# Fitting a minibinder to a hemerythrin domain-containing protein

The surface this binder covers is mostly helical, with adjoining loops and the target's N-terminus at its edges. It mixes exposed hydrophobic side chains with polar and charged ones, several of them acidic. The target is a hemerythrin domain-containing protein from Propionibacteriaceae, and the sequence may represent just one domain.

Target sequence: MCEYCGCRQNPAIGQLMDEHDQLLTQIDAAQRALANGDGPALERCLAEFSALLTQHTGLEERGIFAAMVTADEFTETIEQLTEEHRSLDRVLARLDTTADDLADQLAEMARDLAEHIDKENNGIFPASVVSLHPQEWAIVEQAHAQQS

The starting binder, 93 residues long: SDKELLEKLFEAAEEVVKNGIKNYKEYIYEELNIEEDEEREEFSREEKKKLKKLLLKRNGEEKDTYFIIFEAIVKSIVRENPKLRKIVRKALQ

Predicted complex (target, then binder):
């Protein structure tokens, strides 16, 4: 959690951080479902995770990432984080729920997700609060208003 | 001196990141013993690249969350304070 900028109190960042918590909960639930041999629960967890990930990463890219790029702030980091979104998308799309090593694949995806989230929660989100001005925050607000 | 003030800025910014100091502007201006100012002026893209390079020499790794925040804080202060901005621009020469 960011301690020096009050990031979670910012409505747009707070929503994104809540979604991070949900994503981590959902991948953990998928890992538990697999360990319990609960195929229907596993499939539900992965479907919910995939849907939220797509919505979440799309919102980040249209909102706070676009705002940072417009401000010409940390654009190389934004490009890296965007590529990590695509990497997660590819891993999820290729996931074979009948694979012998599915538990290892889920664990790796969970670790990669947690590392990605850390860079956002404790890096780019605090940096945005410090760096962005009202005109760039308007980009974020518009994206979050249009998310439905 | 200009060099001493610049070093104090970097040390104060490092302390902010290390200890998660919530009111970082207040802390930094108090540590530097200078007046807060809000006369904002943006650095050019080339100046931003040179500043990042200068800060990397001090703090190592561009993609580290610690470095990202450190860079953001330094830029935030320098953009709004004409005295610090002048000193930093001189250091980028």
């Amino acid at each position: 959690m960011c301690e020096y900028c009050g990031c979670r109190q910012n409505p747009a960042i707070g929503q994104l951080m809540d979604e991070h918590d949900q994503l981590l909960t959902q991948i953990d639930a998928a890992q538990r479902a697999l360990a319990n041999g609960d195929g229907p629960a596993l499939e539900r967890c992965l479907a919910e995770f995939s849907a939220l990930l797509t919505q979440h990463t799309g919102l980040e890219e249209r909102g706070i990432f676009a705002a940072m790029v417009t401000a010409d702030e940390f654009t190389e980091t934004i490009e890296q984080l965007t590529e990590e979104h695509r990497s997660l998308d590819r891993v999820l799309a290729r996931l074979d729920t009948t694979a012998d090593d599915l538990a290892d694949q889920l664990a790796e995806m969970a670790r990669d997700l947690a590392e990605h989230i850390d860079k956002e929660n404790n890096g780019i989100f605090p940096a945005s609060v410090v760096s962005l001005h009202p005109q760039e925050w308007a980009i974020v607000e518009q994206a979050h208003a249009q998310q439905s | 001196s200009d060099k001493e003030l610049l070093e104090k800025l970097f040390e104060a910014a490092e302390e902010v990141v290390k200890n998660g100091i919530k009111n970082y502007k207040e802390y930094i201006y108090e540590e530097l013993n200078i007046e807060e100012d809000e006369e904002r002026e943006e650095f050019s893209r080339e100046e931003k690249k040179k500043l990042k390079k200068l800060l990397l020499k001090r703090n190592g790794e561009e993609k580290d969350t610690y470095f990202i925040i450190f860079e953001a804080i330094v830029k935030s202060i320098v953009r709004e304070n004409p005295k610090l901005r002048k000193i930093v621009r001189k250091a980028l020469q």

The binder lays its fourth helix across target F74, G123, P126, A127 and V130, while basic residues on its third and fourth helices pair with target D72 and E73.

All structures and changes in binding here come from prediction, not experiment. Each round mutates the reference, meaning the best design so far, and is compared with it. Mutations always refer to the binder.

## Round 1

What happens with F43L and S76E together? The pair scores above the starting design and becomes the reference. Loop position 43 has no lasting contact with the target as either residue. On helix 4, S76 only grazes target V130, whereas the longer E76 rests against it. That added contact may help, but neither mutation is tested alone, so neither can take the credit.

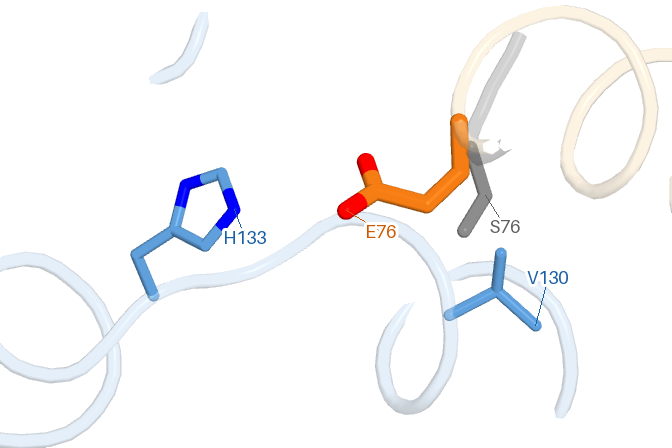
S76E near target V130 and H133, with the old side chain in gray, the new one in orange and target residues in blue. These views use one predicted model apiece and draw its polar contacts as dashes; the description keeps to bonds found in a majority of the models.

## Round 2

How do K22M and E71D fare? They score below the reference and are dropped. Binder K22, in a loop, lies against target Y4, while methionine meets C5 instead. On helix 4, the shorter D71 still touches target F74. The cost could come from leaving the tyrosine, shortening the acid, or both.

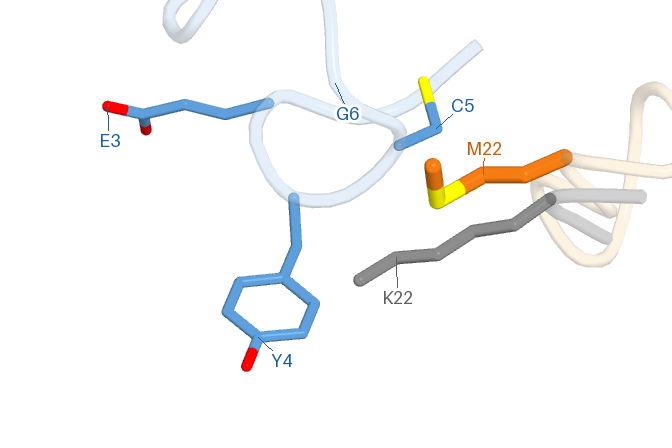
K22M with target E3, Y4, C5 and G6.

## Round 3

What does the charge reversal E42K do? It scores level with the reference and is not kept. Binder loop residue E42 sits near another negative charge, target E73; lysine removes that pairing and hydrogen-bonds to the backbone of target A71.

Elsewhere, binder T65 gains a hydrogen bond to target D118 but leaves G123, and binder I68 reaches target T77 and A127. The hydrogen bond from binder R40 to target H133 disappears, as does the salt bridge from binder R79 to target E73. Gains and losses may simply cancel.

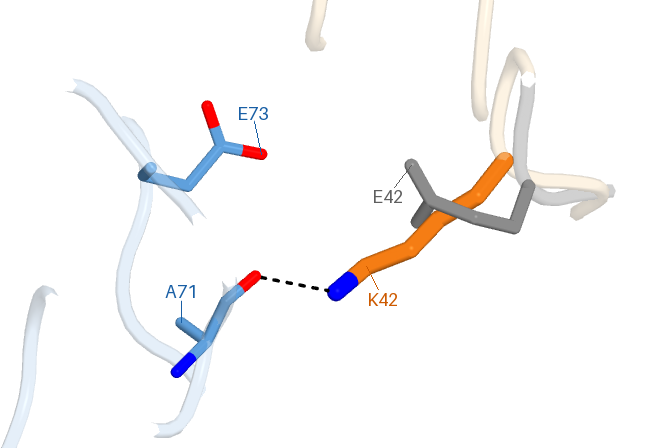
E42K with target A71 and E73.

## Round 4

Where do K22Q and I73F leave the design? It scores below the reference, so both are discarded. Glutamine only brushes target E3 and Y4, loosening the contact lysine makes with Y4. On helix 4, F73 keeps isoleucine's contact with target V130 and adds Y4, while binder I69 picks up target A127. The extra contacts bring no net benefit, and either mutation could be responsible.

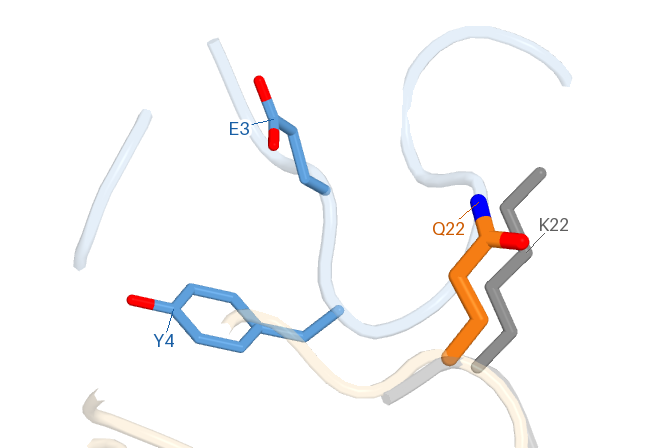
K22Q with target E3 and Y4.

## Round 5

What comes of A72Q on helix 4? It scores far below the reference and is rejected. Binder A72 nestles among target F74, A127 and V130. With glutamine, the complex cannot be modelled reliably, so there are no new contacts to read. A longer, polar side chain probably fits poorly in this tight hydrophobic spot.

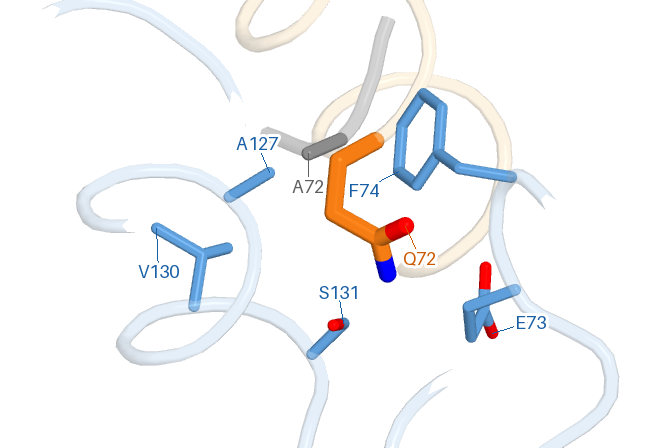
A72Q with target E73, F74, A127, V130 and S131.

## Round 6

And A72Y, at the same position? This also scores far below the reference, and alanine stays. Again the binder's placement is too uncertain to interpret. An aromatic ring might seem a match for target F74, but tyrosine and glutamine are both much larger than alanine, which suggests that space is the limit.

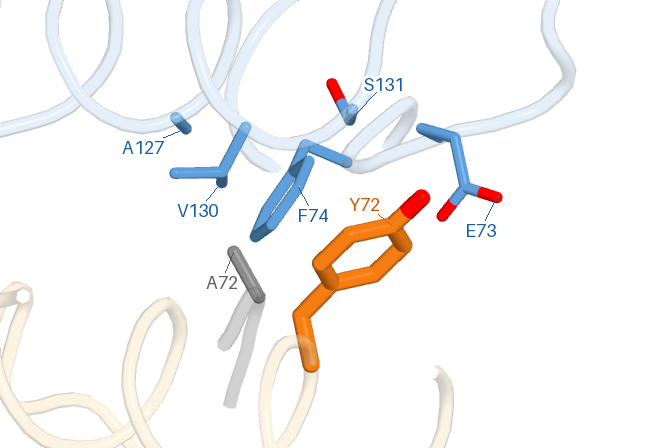
A72Y with target E73, F74, A127, V130 and S131.

## Round 7

How does T65N, also on helix 4, compare? It scores above the reference and replaces it. Threonine lies against target K119, N122 and G123. Asparagine gives up K119, keeps the others and hydrogen-bonds to target D118.

A short, neutral amide is a natural donor to a carboxylate, which plausibly explains the gain. The geometry may matter too, since threonine makes a bond to D118 in round 3 without an overall improvement.

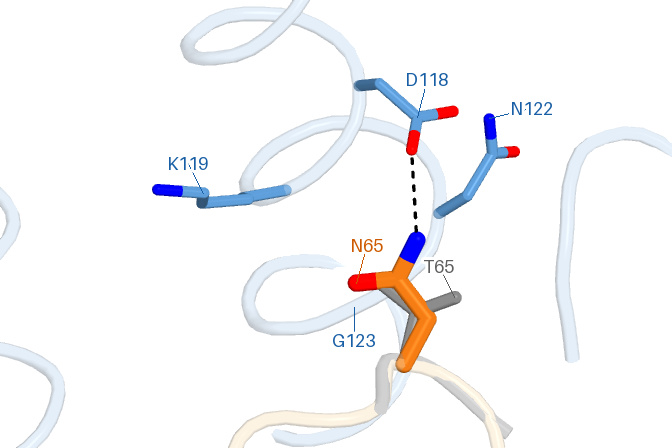
T65N with target D118, K119, N122 and G123.

## Round 8

Does I68L change anything? The design scores about the same as the reference, which keeps I68. On helix 4, both isomers touch target F74, and leucine also reaches G123. This position seems content with either shape of a medium hydrophobic side chain.

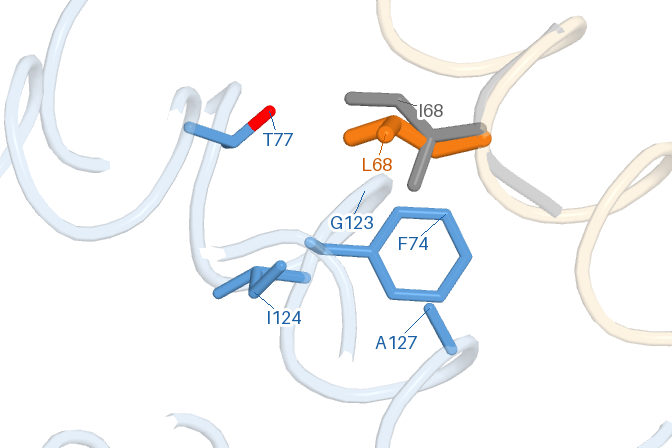
I68L with target F74, T77, G123, I124 and A127.

## Round 9

What about the neighbouring mutation I69V? It scores on a par with the reference and is set aside. Isoleucine contacts target M1 and P126; the smaller valine keeps P126 and trades M1 for Y4 and G123. Retaining nonpolar contact with the proline may be why losing a carbon makes little difference.

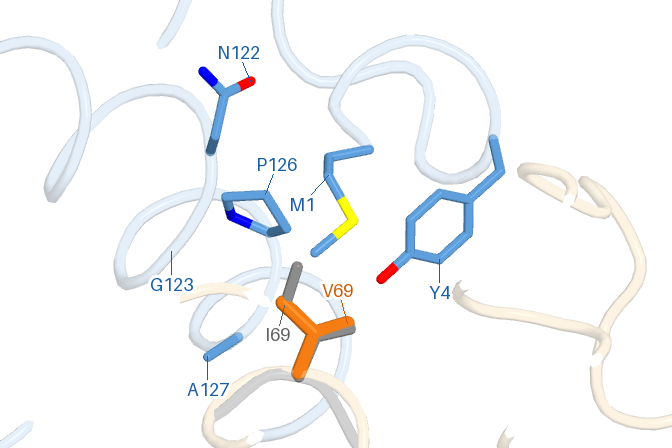
I69V with target M1, Y4, N122, G123, P126 and A127.

## Round 10

What is the effect of R40Y? It scores neither above nor below the reference, so R40 remains. This loop arginine lies against target H133 and hydrogen-bonds to it, while tyrosine finds no consistent partner.

Binder R79 takes over both interactions with H133, giving up its salt bridge to target E73. Binder K48 also loses its salt bridge and backbone hydrogen bond to target D72. The handover may compensate in part, but the contacts do not fully explain the unchanged result.

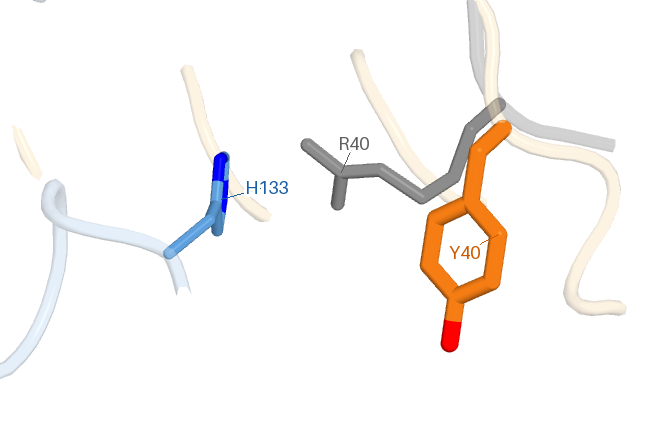
R40Y with target H133.

## Round 11

How does K22Y perform? It scores much like the reference and is not adopted. Tyrosine shifts this loop's contact from target Y4 to C5, as methionine does in round 2. Lysine's contact with Y4 therefore looks dispensable, and its loss alone is unlikely to explain rounds 2 and 4.

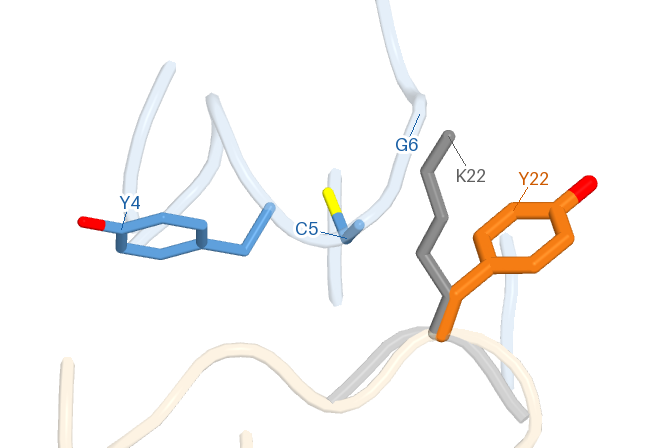
K22Y with target Y4, C5 and G6.

## Round 12

What follows from combining R45M and N65F? The pair scores far below the reference and is abandoned. On helix 3, methionine cannot form arginine's salt bridge and scarcely reaches target D72. Phenylalanine at 65 sits against target K119 and G123, losing the D118 hydrogen bond and the N122 contact. Binder K48 also loses its salt bridge to target E73. Polar interactions vanish at separate sites, and this round cannot divide the blame.

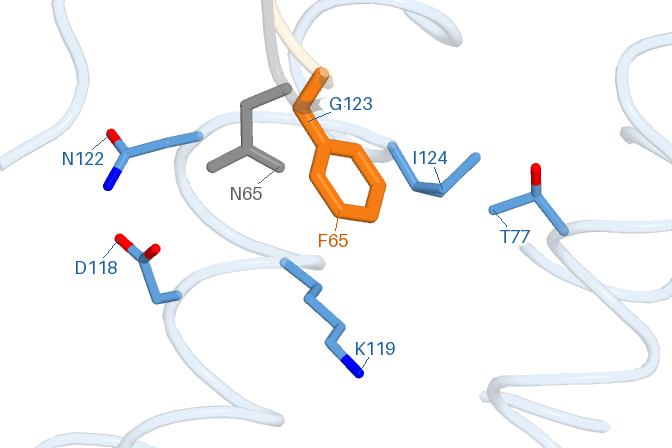
N65F with target T77, D118, K119, N122, G123 and I124.

## Round 13

What does N65L do by itself? It scores far below the reference, and asparagine is retained. Leucine touches target D118, K119 and G123, but leaves N122 and cannot hydrogen-bond through its side chain. Its shape resembles asparagine's, so the likely problem is chemical: a hydrocarbon now sits against charged groups. N65F may suffer in the same way.

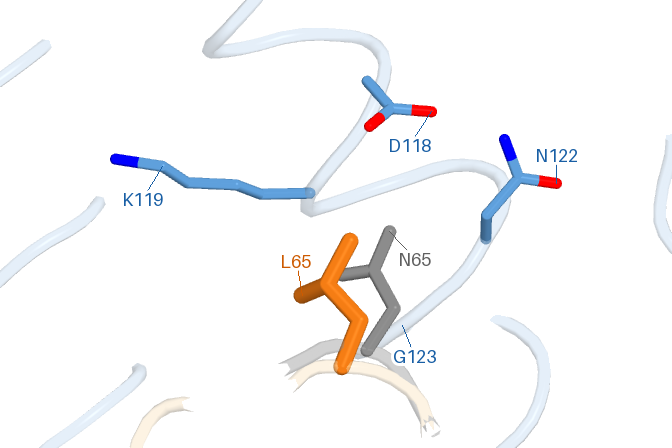
N65L with target D118, K119, N122 and G123.

## Round 14

How do I69L and R79H work out on helix 4? Together they score below the reference, and neither is carried forward. Leucine keeps target P126 and exchanges M1 for Y4. Histidine, shorter than arginine and mostly uncharged, loses the salt bridge to target E73 and gains no stable partner.

Binder K48 lets go of target D72, and binder E42 no longer sits near target E73. Weaker charge pairing could contribute, but similar bridges disappear without cost in round 10, so the cause stays open.

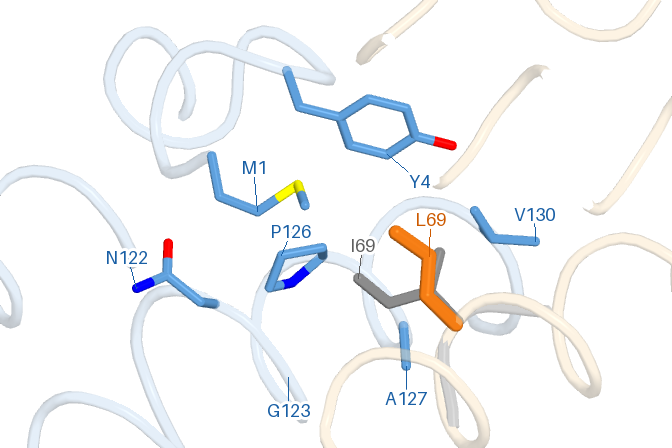
I69L with target M1, Y4, N122, G123, P126, A127 and V130.

## Round 15

What do K63Q and N65E bring? They score far below the reference, which stands. Binder loop residue K63 touches and hydrogen-bonds to target Q80, while glutamine loses that hold. E65 still meets target N122, but leaves G123 and puts a negative charge beside D118 in place of the hydrogen bond.

Binder R45 adds contact with target D72, and binder E62 is no longer close to the similarly charged target E76, yet neither rescues the design. Repulsion from D118 is a plausible cause, though K63Q may share the cost.

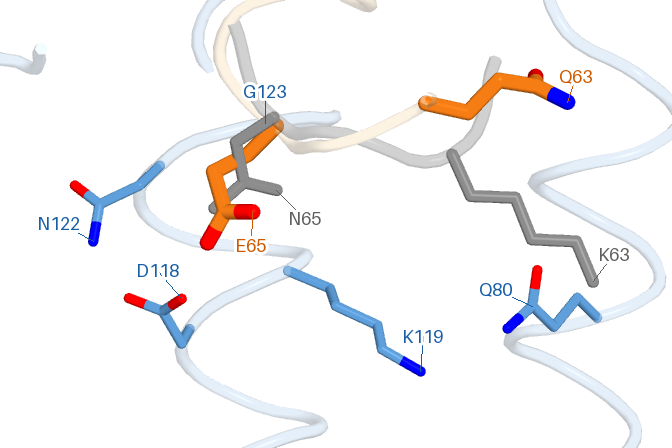
N65E and K63Q with target Q80, D118, K119, N122 and G123.

## What this target wants

The best design overall comes from round 7 and carries F43L, S76E and T65N. It scores far above the start, and its interface is predicted with confidence.

Final sequence: SDKELLEKLFEAAEEVVKNGIKNYKEYIYEELNIEEDEEREELSREEKKKLKKLLLKRNGEEKDNYFIIFEAIVKEIVRENPKLRKIVRKALQ

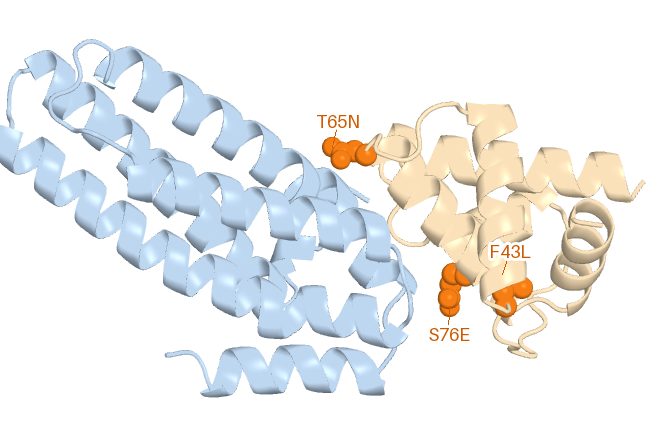
The final complex, with the target in pale blue, the binder in pale orange and side chains that differ from the start as orange spheres.

The predictions favor an interface carried by the binder's fourth helix. Position 72 needs to stay small, with alanine fitting among target F74, A127 and V130. Position 65 prefers a short, neutral, polar side chain, with asparagine bonding to target D118 the best of those tried. Between them, medium hydrophobic residues serve well: isoleucine or leucine at 68 against target F74, and isoleucine or valine at 69 against P126. Binder Y24, I73 and E76 cover target V130, though their individual contributions are untested.

Around this core, the favored design sets binder R45, K48, K75 and R79 against the acidic target D72 and E73, and binder K63 against target Q80. Some of these salt bridges can be lost without a predicted penalty, and binder loop positions 22, 40 and 42 each tolerate a substitution.

Above all, the predictions argue against bulk at 72 and against a hydrophobic side chain at 65. An acid at 65 also looks unfavorable, although it is tested only alongside another mutation.